The target is a putative toxin-antitoxin system toxin component of the PIN family, from Candidatus Nealsonbacteria.

Target sequence: MRVVLDTNVIVSGLFWSKIPGKVLGKCQKEYTLCFTKETFLELRKTLSYPKFTPYIQKLTFTLEEFLVRLVEKALVISKPSQRISVVKEHPSDNKFLACAITGQASFIISGDKHLLKLKEFQGIPIVSPREFLKIIGK

Starting binder: SFKKRLRKIYEKAKKNPRALALYEERMKKAEEYAKSDSPEDRKKAYNEKVDLLIDVIFLIPEN

Predicted complex (target, then binder):
């Protein structure tokens, strides 16, 4: 099963063990994450923000180990098949839709209101981390 | 380790002229930054190596 996680789900899952940590751990262990270069670079940029330095220093692995492990086991997409402009209020969210379509993902997992209000995109359900855990029975 | 991952990526990159050129260019940039004692330049060296891994993986993905 292939899934797309928005940036904040991954970041929260890396640092927080509750719902986001369960989703990230489950996806890394049992599913295939999809990334485009654009979505992966956003993740890396976000994790470079100084406010995350104290959390990164507490990890038992390096940030580079985490990032490389994500992409080594992922479905990586060099160029999305479609340019998507559906989310107008927050255009940066369209990259996750493009990633999901090109990767033929089964789910988009996001806490973002603009993505969640779509409910689905071209047959791909868009769900919160909590909703996703309910769907997979955990 | 990170160094072992770079070596593994180099072995893949050798098989593709575009990937090899990219690897060597970014590694050269990373080594230039690493000569400095500046924390900013050491971070740039780290970032160039991470970019290198990402770019090669996206250029020659494992199917």
């Amino acid at each position: 099963m292939r899934v797309v996680l928005d940036t904040n789900v991954i970041v929260s899952g890396l640092f927080w063990s509750k719902i986001p940590g369960k989703v990230l751990g489950k996806c890394q262990k049992e599913y295939t994450l999809c990334f485009t270069k654009e979505t992966f670079l956003e993740l890396r940029k976000t994790l470079s923000y100084p406010k995350f330095t104290p959390y990164i220093q507490k990890l038992t692995f390096t940030l580079e180990e985490f990032l490389v492990r994500l992409v080594e086991k992922a479905l990586v997409i060099s160029k999305p098949s479609q340019r998507i402009s559906v989310v107008k209020e927050h255009p940066s969210d369209n990259k996750f839709l493009a990633c999901a379509i090109t990767g033929q993902a089964s789910f988009i997992i996001s806490g973002d209101k603009h993505l969640l209000k779509l409910k689905e995109f071209q047959g791909i359900p868009i769900v919160s981390p909590r909703e996703f855990l309910k769907i997979i029975g955990k | 380790s990170f160094k072992k991952r770079l070596r593994k990526i180099y072995e893949k990159a050798k098989k593709n002229p575009r990937a090899l050129a990219l690897y060597e260019e970014r590694m050269k940039k990373a080594e230039e930054y690493a000569k400095s004692d500046s924390p900013e330049d050491r971070k740039k060296a780290y970032n160039e190596k991470v970019d290198l891994l990402i770019d090669v993986i996206f250029l020659i993905p494992e199917n």

All structures here are predicted, and every effect on binding reflects how a model judges the interface, not a measurement.

## Step 1: L53T

L53T scores about level with the starting design, which remains the baseline. The binder's Leu53, on helix 3, rests against the target's Val68, and the smaller threonine keeps that contact. Further along the helix, Phe58 loses touch with the target's Phe35. The full length of leucine seems unnecessary here.

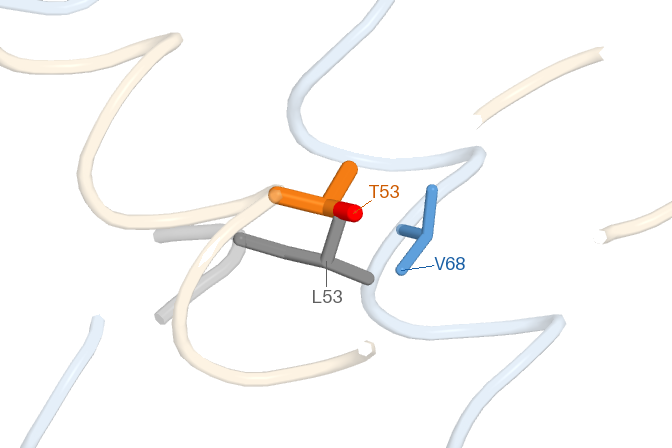
L53T beside Val68, with the old side chain in gray, the new one in orange and target residues in blue. The close-ups each come from a single predicted structure, whose polar contacts are dashed; the description keeps to bonds found in a majority of the models.

## Step 2: F2M

F2M is computed to be favorable and becomes the baseline. Phe2, on the binder's helix 1, lies against the target's Glu64, whereas methionine makes no consistent contact with the target. Taking a bulky ring away from an acidic side chain may help, but the contacts alone do not explain the gain.

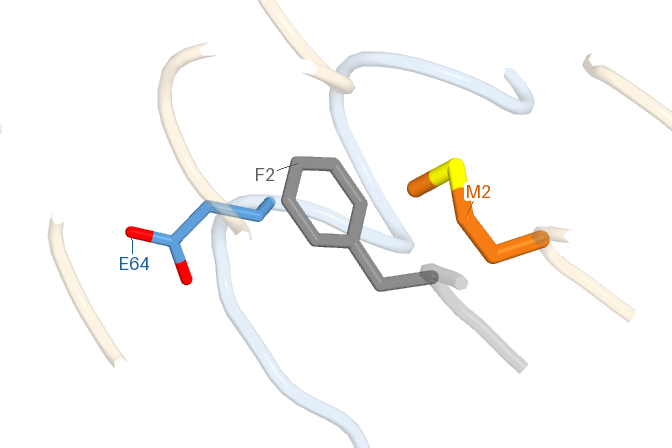
F2M and the target's Glu64.

## Step 3: I54M

I54M scores below the baseline and is dropped. Ile54, on helix 3, sits against the target's Phe40 and Arg44, and with methionine the binder can no longer be placed reliably. Both residues are hydrophobic, so shape is the likely issue: a compact, branched side chain may fit this spot better than a long, flexible one.

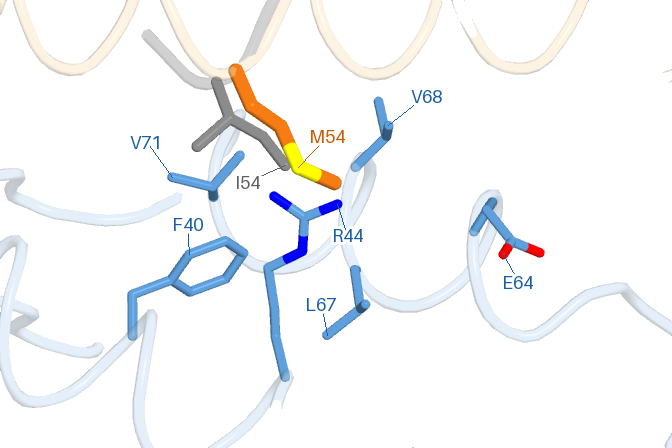
I54M among the target's Phe40, Arg44, Glu64, Leu67, Val68 and Val71.

## Step 4: F58M

Replacing Phe58 with methionine, F58M, is computed to be unfavorable. The binder's ring, late in helix 3, occupies a pocket formed by the target's Phe35, Thr36 and Val76 from loops and Lys37, Phe40 and Val71 from helices. The mutant has no dependable binding pose, perhaps because a thin chain cannot replace a broad, flat surface. Phe58 stays.

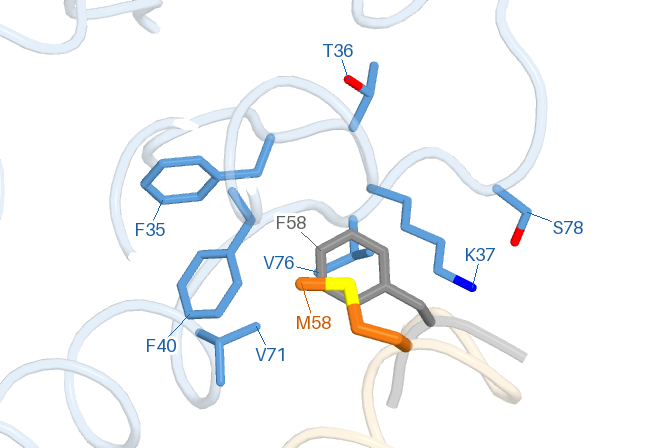
F58M with the target's Phe35, Thr36, Lys37, Phe40, Val71, Val76 and Ser78.

## Step 5: N47H and F58E

Together, N47H and F58E score far below the baseline, and neither is kept. Asn47, on helix 3, only grazes the target's Glu64, while Phe58 fills the pocket. With both changed, the placement of the binder becomes uncertain. A carboxylate in a largely nonpolar pocket is the natural suspect, even with the target's Lys37 nearby, but the pair does not isolate it.

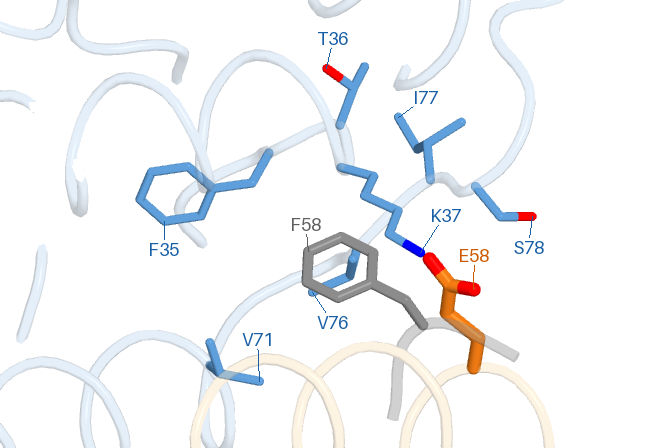
F58E with the target's Phe35, Thr36, Lys37, Val71, Val76, Ile77 and Ser78.

## Step 6: D51Q and F58W

The combination of D51Q and F58W is computed to be unfavorable, so the baseline holds. Asp51, on helix 3, forms a salt bridge with the target's Arg44, and glutamine removes that negative charge just as tryptophan enlarges the ring in the pocket. No reliable pose emerges, and either mutation, or both, could be responsible.

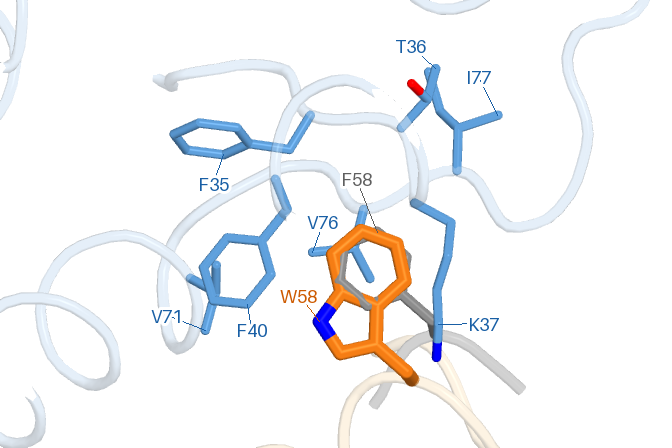
F58W with the target's Phe35, Thr36, Lys37, Phe40, Val71, Val76 and Ile77.

## Step 7: L53M

L53M scores below the baseline and is set aside. Despite its length, methionine only brushes the target's Val68, where leucine makes proper contact. The binder's Ile54 picks up Val68 but lets go of Arg44, Arg5 loses Val68, and Phe58 loses Phe35. Since threonine is tolerated, this position may prefer a branched side chain that presents its surface close to the helix.

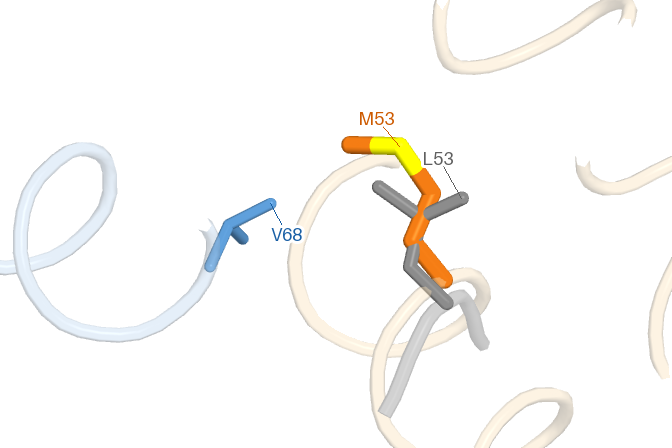
L53M next to the target's Val68.

## Step 8: D51N

D51N scores about the same as the baseline and is not carried forward. The salt bridge to the target's Arg44 becomes a hydrogen bond from asparagine, and the binder's Ile54 loses its contact with that arginine. A neutral polar group of the same length apparently serves, so the charge at position 51 does not look essential.

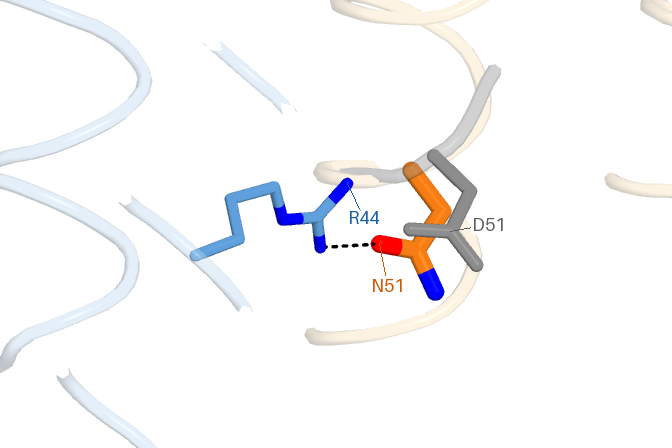
D51N facing the target's Arg44.

## Step 9: R5K

Although it conserves the charge, R5K is computed to be unfavorable. Arg5, on the binder's helix 1, lies against the target's Val68 and Glu72 and forms a salt bridge with the latter, while sitting near the like-charged Arg69. With lysine, the model cannot settle on a pose. Positive charge alone seems insufficient, and arginine's flat, hydrogen-bonding end group may be what counts. Arg5 is retained.

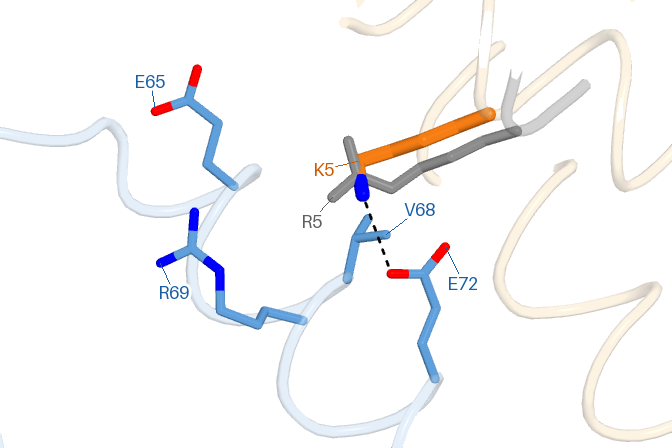
R5K near the target's Glu65, Val68, Arg69 and Glu72.

## Step 10: V50A and P61A

V50A with P61A scores above the baseline, and both are carried forward. Each alanine, on helix 3, keeps its predecessor's partner: the target's Glu64 for position 50 and Val76 for position 61. Elsewhere, the binder's Asn47 now rests on Glu64, Ile54 on Val68 and Glu62 on Ser78, while Ile54 loses Arg44 and Phe58 loses Phe35.

Less bulk at 50 may let the helix settle closer, and removing proline may steady its end. The credit cannot be divided between them.

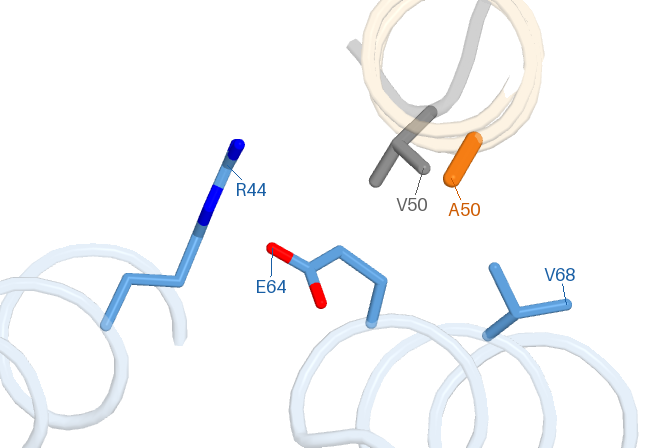
V50A with the target's Arg44, Glu64 and Val68.

## Step 11: F58I

F58I is computed to be unfavorable and is discarded. Phenylalanine reaches the target's Thr36, Lys37, Phe40, Val71 and Val76, but isoleucine holds only Lys37 and Phe40. The binder's Ile57 also loses Val76, although Ile54 regains Arg44. As with methionine, hydrophobicity is not enough, probably because the side chain cannot span the pocket.

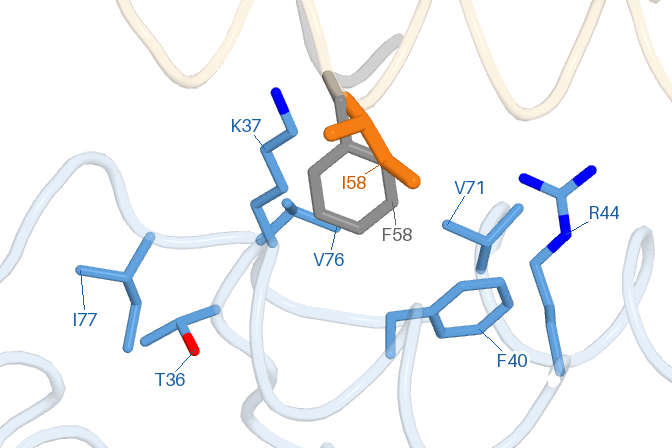
F58I with the target's Thr36, Lys37, Phe40, Arg44, Val71, Val76 and Ile77.

## Step 12: F58Y

With F58Y, the design scores far below the baseline, so phenylalanine stays. Tyrosine adds only a hydroxyl to the ring that fills the pocket, yet the predicted pose becomes unreliable. One plausible reading is that the hydroxyl points into the pocket wall, with neither room nor a hydrogen-bonding partner.

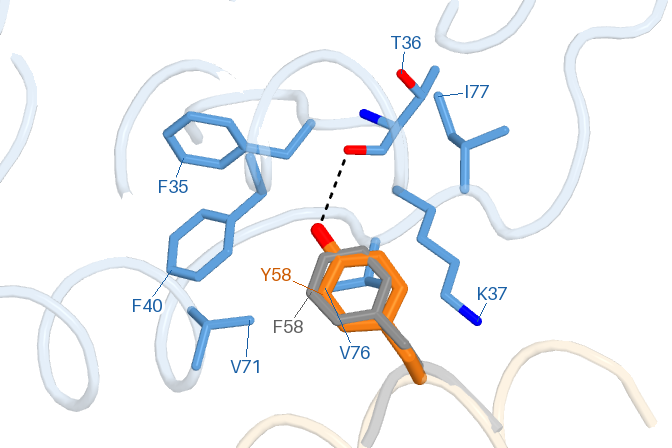
F58Y with the target's Phe35, Thr36, Lys37, Phe40, Val71, Val76 and Ile77.

## Step 13: L53T

On the current baseline, L53T is computed to be favorable and is adopted. Threonine again keeps the contact with the target's Val68, and now the binder's Ala50 also reaches Val68 while Ile57 meets Glu72. The same mutation was neutral in step 1, before F2M, V50A and P61A. Small side chains at 50 and 53, one turn apart, may together let helix 3 lie more snugly on the target.

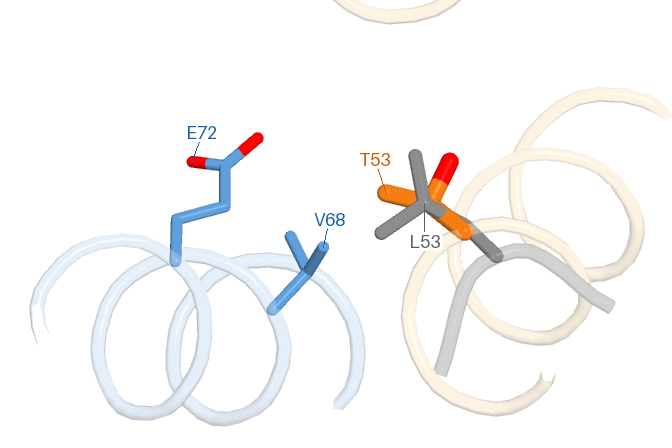
L53T with the target's Val68 and Glu72.

## Step 14: R5H

R5H scores above the baseline and replaces it. Here Arg5 forms salt bridges with the target's Glu65 and Glu72. Histidine hydrogen-bonds to both instead and still lies against Val68 and Glu72, without the like-charge encounter with Arg69. The binder's Met2 gains Val68 and Tyr46 packs against and hydrogen-bonds to the target's Thr62, while Ala50 loses Val68.

Histidine, like arginine and unlike lysine, offers a flat polar group. Being mostly neutral, it may also sit more comfortably beside Arg69.

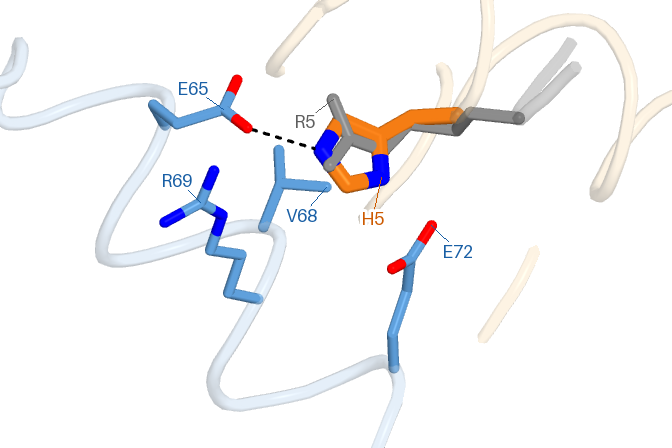
R5H among the target's Glu65, Val68, Arg69 and Glu72.

## Step 15: H5G and A50I

H5G and A50I together are computed to be strongly unfavorable, and both are rejected. Glycine gives up histidine's hydrogen bonds and makes only glancing contact with the target's Val68, while isoleucine keeps Glu64 and extends to Arg44.

The binder shifts. Its Ser1 makes a backbone hydrogen bond to Glu65, Met2 moves from Val68 to Glu64, Lys8 forms a salt bridge with Glu72, and Tyr46 leaves Thr62. The new contacts do not compensate. Lost grip or weakened helicity at 5, or crowding at 50, could each contribute.

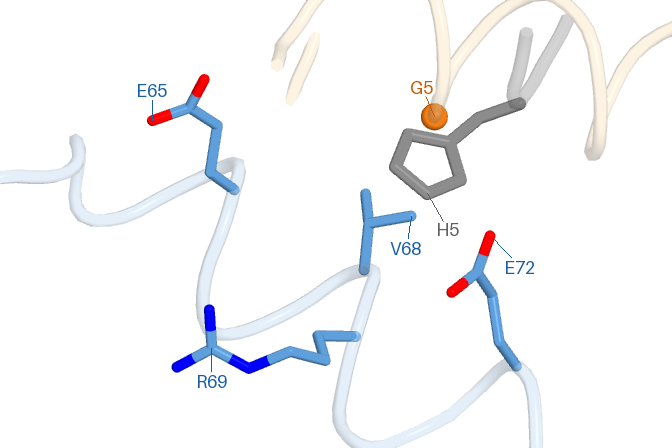
H5G with the target's Glu65, Val68, Arg69 and Glu72.

## Step 16: F58W

Made alone, F58W scores above the baseline and is kept. In this background phenylalanine contacts the target's Thr36, Lys37, Phe40 and Val76. Tryptophan holds all of these and adds Phe35 and Val71, suggesting that its broader ring fills the pocket more completely.

Helix 1 adjusts too. His5 loses its hydrogen bonds to Glu65 and Glu72 but gains contact with Glu64, Ile9 meets Val68 as Met2 leaves it, and Lys12 forms a salt bridge with Glu72. The different outcome in step 6 could reflect either D51Q or the earlier background.

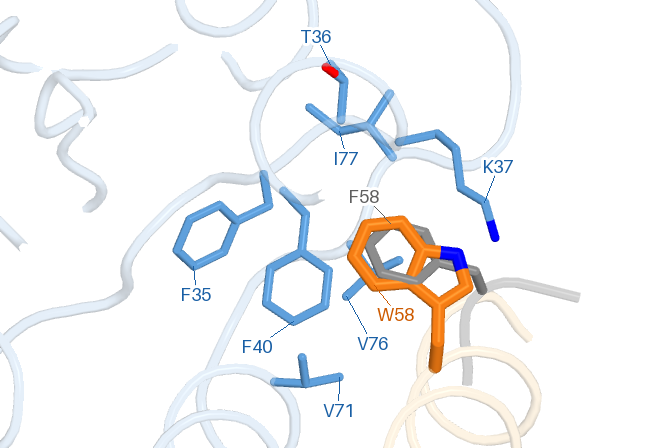
F58W with the target's Phe35, Thr36, Lys37, Phe40, Val71, Val76 and Ile77.

## Step 17: K8M and A50T

The pair K8M and A50T scores far below the baseline and is not kept. Lys8, on helix 1, is only just in reach of the target's Glu72, and methionine finds no lasting partner. Thr50 stays against Glu64, and the binder's Thr53 gains a hydrogen bond to that glutamate while Tyr46 loses its own. His5 and Ile9 both come off Val68.

A branched residue at 50 may wedge the surfaces apart, which would fit the valine and isoleucine results, but the lost lysine could matter as well.

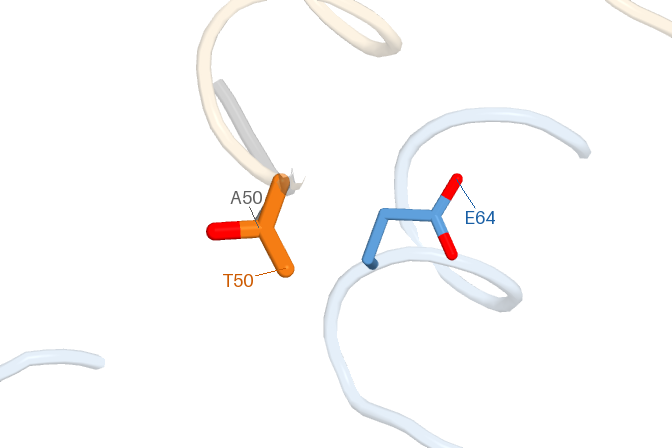
A50T beside the target's Glu64.

## What the target wants

The best design is the one from step 16, carrying F2M, R5H, V50A, L53T, F58W and P61A. It scores far above the starting binder, and its interface is predicted with confidence.

Final binder: SMKKHLRKIYEKAKKNPRALALYEERMKKAEEYAKSDSPEDRKKAYNEKADLTIDVIWLIAEN

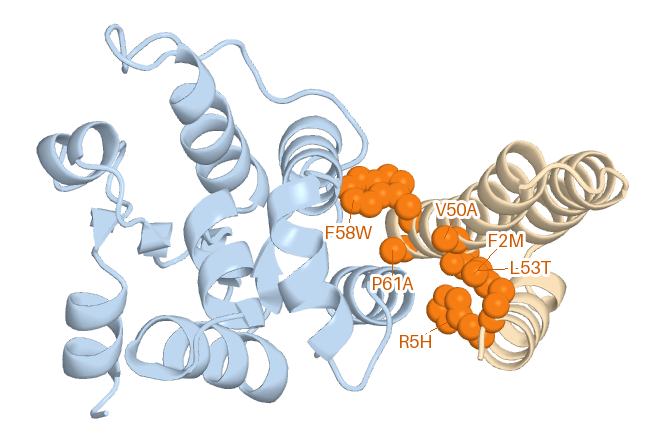
The final complex, with the target in pale blue, the binder in pale orange and side chains that differ from the start as orange spheres.

The predictions favor an interface carried by helix 3, with a large, mostly nonpolar aromatic at position 58 in the pocket of the target's Phe35, Thr36, Lys37, Phe40, Val71 and Val76. Tryptophan does best in the final background, and phenylalanine also serves. Methionine, isoleucine and especially tyrosine are to be avoided, and probably glutamate too.

Beside this anchor, the binder's Ile54 covers the target's Phe40, Arg44, Glu64 and Leu67, and Ile57 covers Val68, Val71 and Glu72. The models prefer branched side chains to methionine at both 53 and 54, with threonine best at 53 once the surrounding mutations are in place. They also lean toward alanine at 50, against Glu64, and at 61, against Val76, although those positions were only changed in pairs.

Polar partners complete the predicted interface. The binder's Asp51 and Asp55 form salt bridges with the target's Arg44, with asparagine tolerated at 51, and Tyr46 hydrogen-bonds to Glu64. On helix 1, Lys12 pairs with Glu72, Ile9 rests on Val68, and methionine is preferred to phenylalanine at 2. At position 5, against Glu64, Glu65 and Val68, the predictions favor a flat polar side chain, with histidine ahead of arginine and lysine best avoided.